Side-chain preferences of a nanobody directed at a putative RecR protein

The target is a putative recombination protein RecR from the Bacillus cereus group, or possibly one domain of it. The modelled binding site spans several strands, neighbouring helices and loops, and mixes exposed hydrophobic side chains with polar and charged ones. All structures and changes in binding described here are computed, and none has been checked by experiment.

Target sequence: MTCTECTRKEIKTNVKKDELIFTNVPANICTVCNELNFNFRDQLIMEHYSKLERVNPGEIDFADVELAYKTMTIENLIVNSPLQ

Starting nanobody sequence: QVQLVETGGGLVQPGGSLRLSCTASGFTGSNGQMNWVRQAPGKGLEWLSGIRSSGSTTYYADSVKGRFTISRDNAKNTLYLQMNSLQPDDTAVYFCAKTDIYYLDGGIVDSRIIWGQGTQVTVSS

In the starting model, the nanobody's CDR3 loop runs along the target strand bearing N14 and K16, CDR2 lies near target E35, and framework residues cover target F40, I74, I78 and L83. Every mutation is in the nanobody, and each variant is compared with the parent sequence, meaning the best design up to that point.

L104R replaces a CDR3 leucine that rests against target K16. In the prediction, it seems to hurt binding. No reliable bound arrangement emerges, plausibly because arginine brings a positive charge close to the lysine, whose hydrocarbon stem suits leucine.

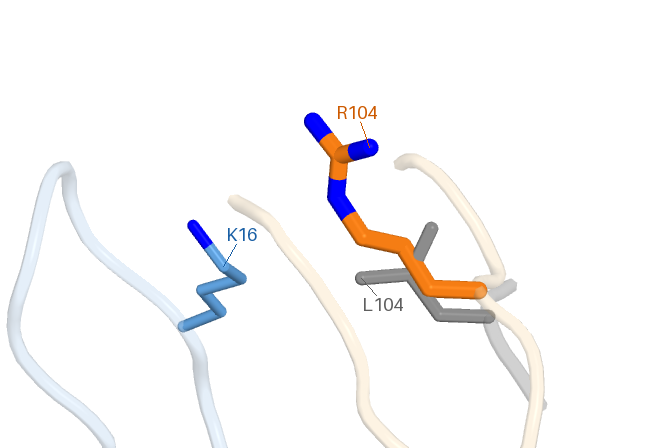
L104R beside target K16, with the old side chain in gray, the new one in orange and the target in blue. Here and below, any dashes link polar atoms that lie close in one sampled model; a bond that most other predictions lack is treated as absent in the text.

L104K puts lysine in place of the same leucine next to target K16. This variant is expected to be less able to bind the target. It too cannot be placed with confidence, and the agreement between two basic residues suggests charge repulsion, lost packing or both.

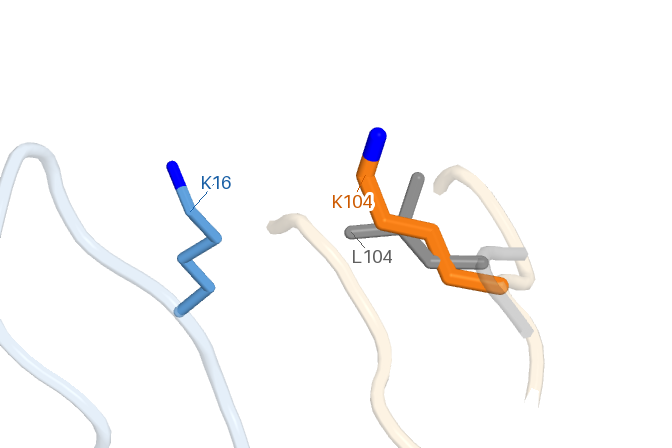
L104K beside target K16.

S53T adds a methyl group to a CDR2 serine that hydrogen-bonds to target E35. By the computation, the variant probably binds about as strongly as the parent sequence. The threonine keeps no stable contact, but nanobody S54 gains a hydrogen bond to E35, which may compensate.

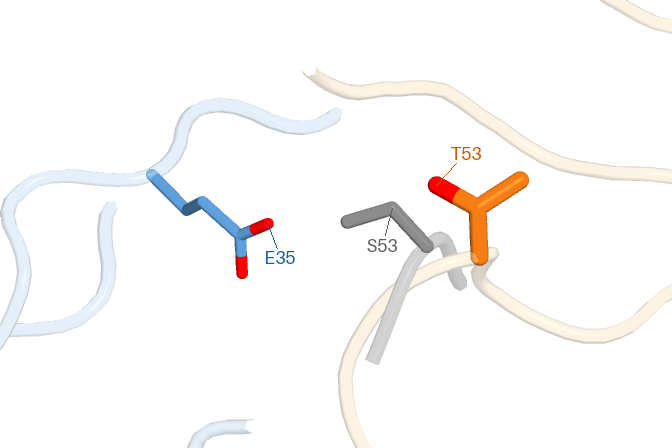
S53T beside target E35.

I108L shifts the branch point of a CDR3 side chain lying against target N14 and K16. Predicted affinity stays about level. Leucine retains those contacts and also reaches target I21, so either aliphatic shape appears to serve.

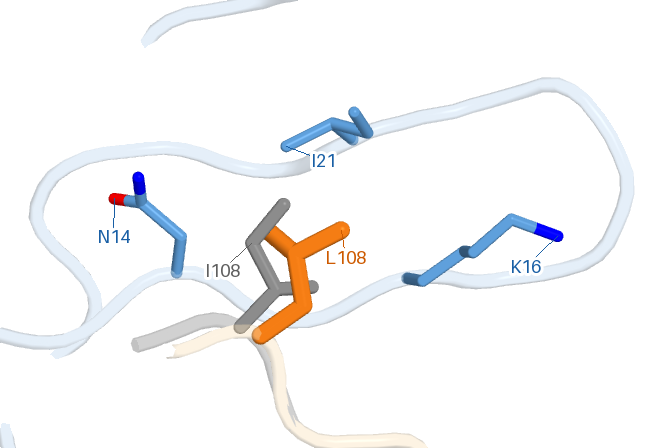
I108L with target N14, K16 and I21.

I113N substitutes an amide for the CDR3 isoleucine seated against F40, Q43 and L44 on a target helix. Modelled binding is impaired, and no dependable complex forms. Asparagine is probably a poor partner for this largely nonpolar surface, where it would give up water with little in return.

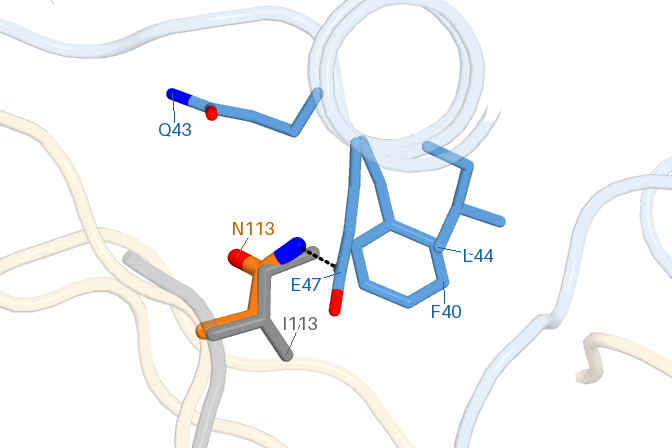
I113N with target F40, Q43, L44 and E47.

I108L/V109H alters the isoleucine beside target N14 and K16 together with the adjacent valine, whose backbone hydrogen-bonds to theirs while its side chain meets target F38. The pair is predicted to weaken binding, and its position on the target is uncertain. Since I108L alone is neutral, histidine is the likelier cause, perhaps being too bulky where the two backbones pair.

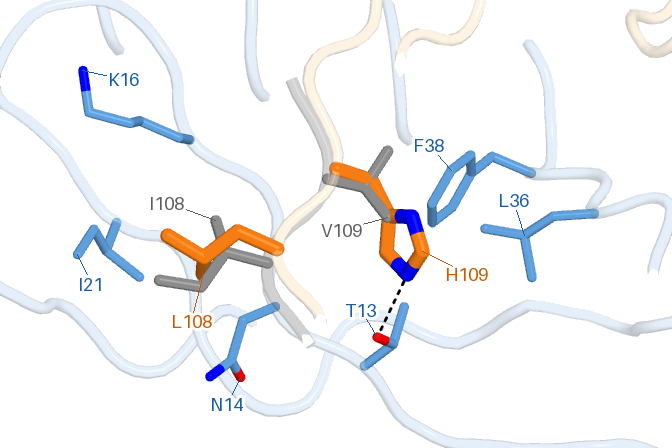
I108L/V109H with target N14, K16, I21 and F38.

R112K exchanges basic residues at a CDR3 position that only grazes target K17. It seems not to matter for predicted binding. The lysine is equally peripheral, consistent with a side chain that contributes little to the interface.

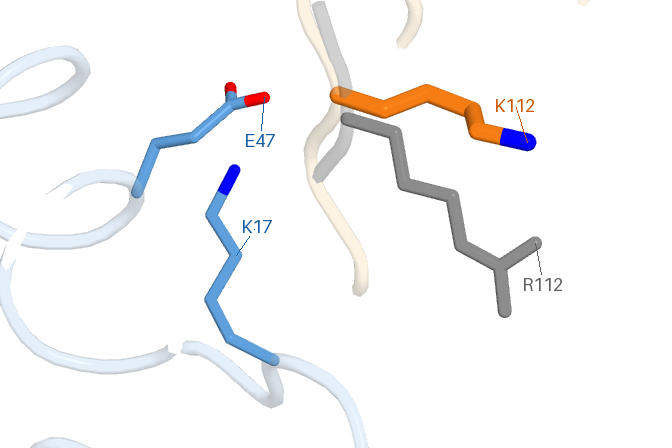
R112K with target K17 and E47.

Y103W enlarges the CDR3 aromatic residue that leans on target L36. The variant is expected to be about as able to bind as the parent sequence. Tryptophan keeps L36 and adds target I29, but nanobody R52 and W115 lose their packing against target R8 and F40, respectively, and nanobody T99 loses its hydrogen bond to target Q43. The gains and losses may cancel.

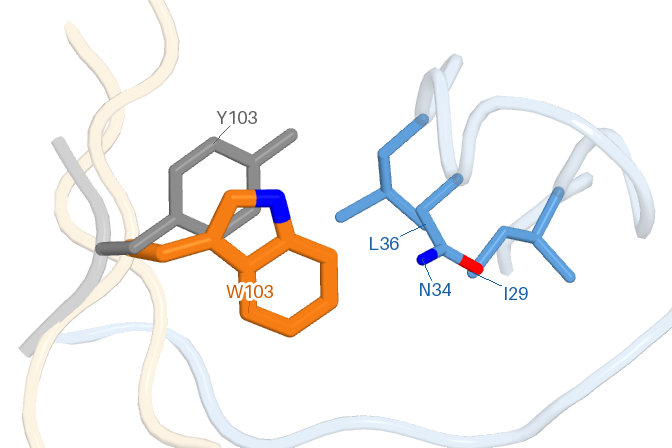
Y103W with target I29, N34 and L36.

S56W places a large ring where a CDR2 serine hydrogen-bonds to the backbone of target C3. As modelled, it probably binds with much the same strength. The tryptophan lies against target T4 instead, apparently trading a polar contact for packing of similar worth.

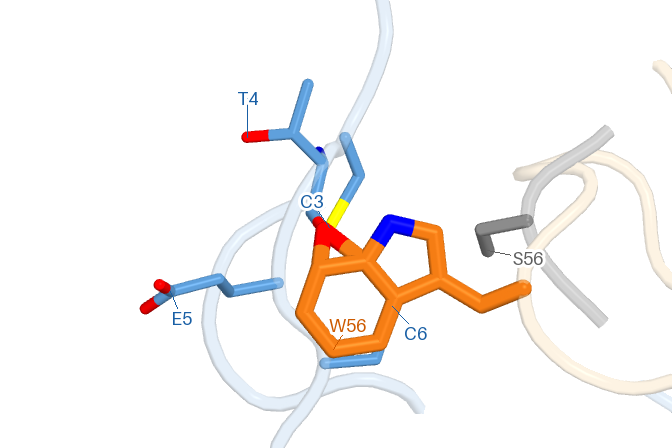
S56W with target C3, T4, E5 and C6.

D110T removes a negative charge from a CDR3 position in marginal contact with target K16. Computed affinity holds roughly steady. Threonine packs against K16 and hydrogen-bonds to its backbone, a gain possibly offset by lost packing of nanobody R52 on target R8 and nanobody A97 on target F40.

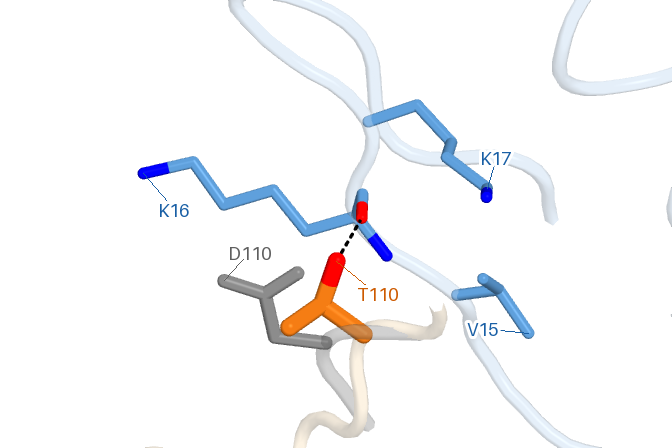
D110T with target V15, K16 and K17.

N35T changes a CDR1 asparagine that abuts target F40. Predicted binding is preserved, and threonine maintains the contact, suggesting that either small side chain fits. Elsewhere, nanobody Q33 and S53 gain hydrogen bonds to the target's F40 backbone and N37, respectively. Nanobody R52 no longer sits against target R8 and loses its hydrogen bond to target N28.

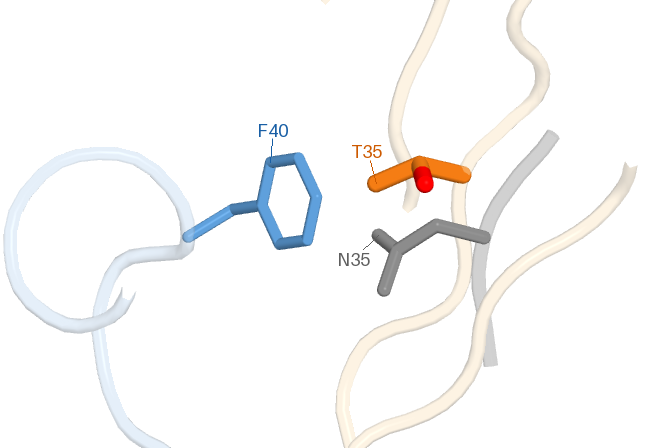
N35T beside target F40.

Y103A/L104P changes neighbouring CDR3 residues that touch target L36 and K16, respectively. The computation predicts weaker binding and yields no trustworthy placement. Alanine removes the ring, while proline replaces the leucine and restricts the backbone. The sensitivity of position 104 makes proline a suspect, although this variant does not separate the two mutations.

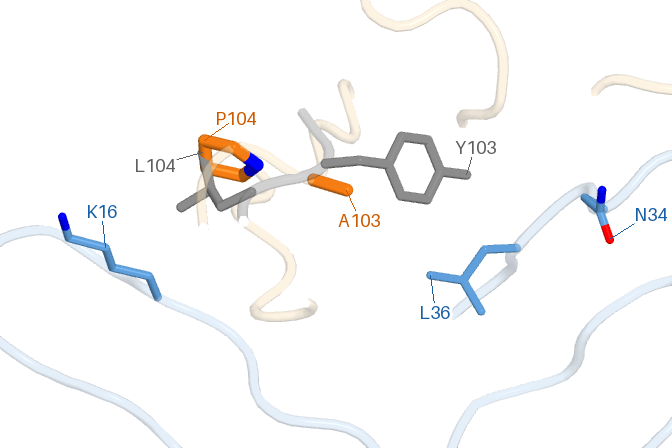
Y103A/L104P with target K16, N34 and L36.

I101G/V109D replaces two CDR3 residues that contact target F38, the valine also pairing with the target backbone at N14 and K16. The combination seems to hurt predicted binding, and the model settles on no clear complex. Glycine removes packing and loosens the loop, while aspartate would put a charge beside a phenyl ring, so either could be responsible.

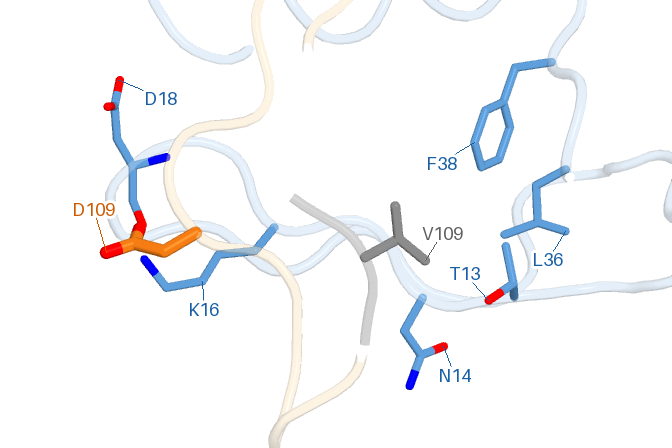
V109D, with the variant laid onto the pose of the parent sequence, near target N14, K16, D18 and F38.

R52S/S53A shortens two CDR2 side chains. The arginine lies against target R8, N28 and N37, hydrogen-bonding to N28 with its charge close to that of R8, and the serine hydrogen-bonds to target E35. The variant is expected to be far better able to bind, and it becomes the parent sequence. The new S52 only brushes target E35 and N37, and A53 packs against E35. Nanobody S54 now rests on target C3 and gains hydrogen bonds to its backbone and to E35. Relief of repulsion and crowding may let the loop seat better, but neither mutation is tested alone, and N35T separates the same arginines without benefit.

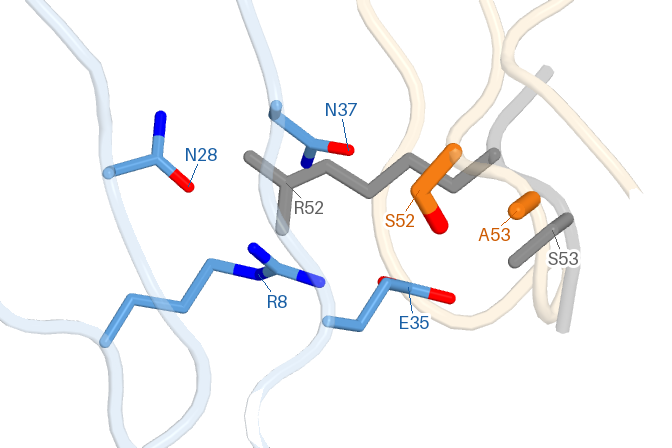
R52S/S53A with target R8, N28, E35 and N37.

Y103M/V109S, made on this new parent sequence, changes the tyrosine on target L36 and the backbone-paired valine, which now touches target V15 as well as F38. By the prediction, it probably binds about as strongly. Methionine still meets L36, and serine keeps the backbone pairing and F38 but not V15. Nanobody S54 loses its hydrogen bond to target C3. A small, uncharged residue at position 109 thus appears sufficient in this background.

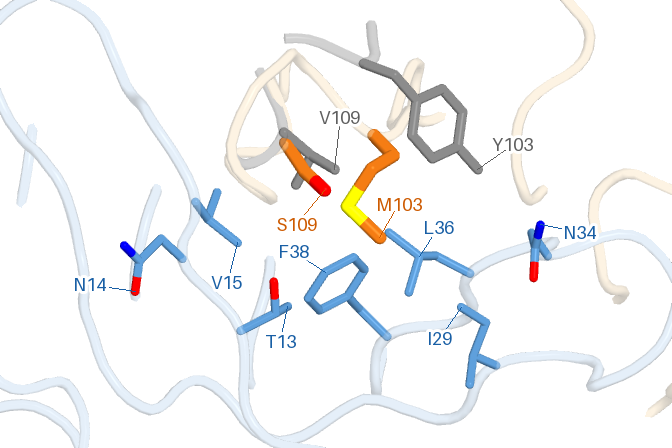
Y103M/V109S with target N14, V15, L36 and F38.

Y103G removes altogether the side chain that lies on target L36. Predicted affinity remains about level. Glycine makes no lasting contact, and the nanobody also loses the S54 hydrogen bond to target C3 and the I108 packing on target N14. The contacts do not explain this tolerance, but it adds to the suspicion that proline is the problem in Y103A/L104P.

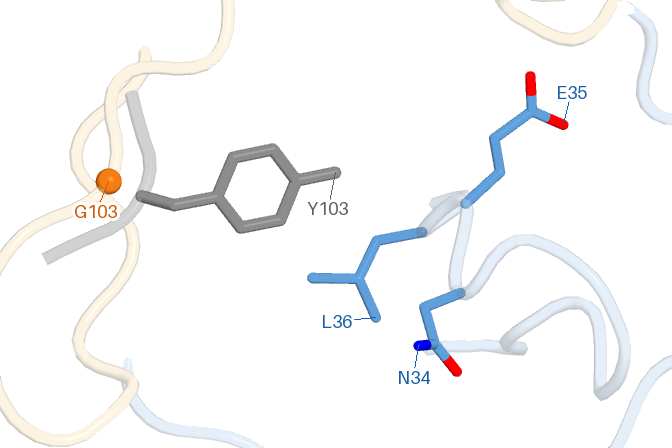
Y103G with target N34, E35 and L36.

S111L puts a larger, nonpolar side chain on a CDR3 residue that makes a backbone hydrogen bond to target K17. Modelled binding is improved, and the mutation is carried forward. Leucine retains that bond and packs against target V15 and F38, although nanobody S54 loses its hydrogen bond to target C3. The gain probably comes from covering hydrophobic surface that serine cannot reach.

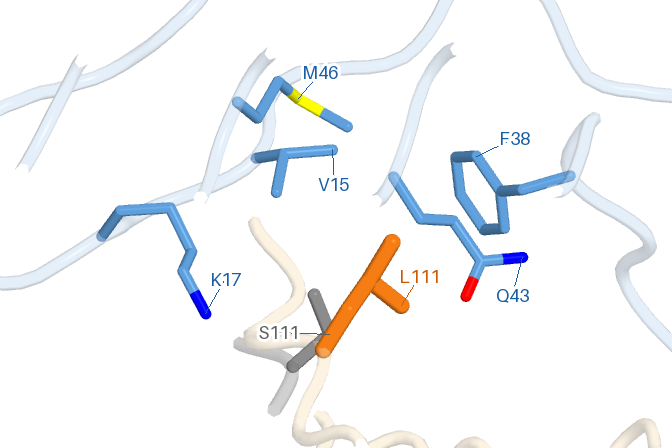
S111L with target V15, K17, F38, Q43 and M46.

The best design overall is R52S/S53A/S111L. It is predicted to bind far better than the starting nanobody, with moderate confidence in the modelled interface.

Final nanobody sequence: QVQLVETGGGLVQPGGSLRLSCTASGFTGSNGQMNWVRQAPGKGLEWLSGISASGSTTYYADSVKGRFTISRDNAKNTLYLQMNSLQPDDTAVYFCAKTDIYYLDGGIVDLRIIWGQGTQVTVSS

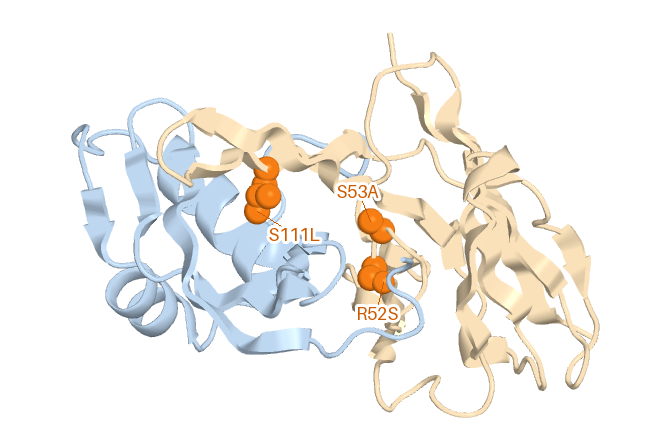
The final complex, with the target in pale blue, the nanobody in pale orange and the side chains that differ from the start as orange spheres.

The predictions favor a binder whose CDR3 pairs with the target backbone at N14 and K16 and covers the nonpolar surface around target V15, F38 and F40. On the nanobody, that means leucine at 111, isoleucine at 113, a compact uncharged residue at 109 and leucine at 104 against target K16. Nanobody I101 and the framework residues L45, W47, F95 and W115 supply further hydrophobic contact, although none is varied alone. In CDR2, the favored combination is serine at 52 with alanine at 53, leaving S54 to hydrogen-bond with target E35.

Nanobody position 103 accepts side chains of very different size, and the substitutions examined at 35, 56, 108, 110 and 112 make little predicted difference, even where they add contacts. The predictions disfavor a positive charge at 104 and a polar amide at 113. Less certainly, because the evidence comes from paired mutations, they also argue against arginine at 52, glycine at 101, proline at 104 and a bulky or charged residue at 109.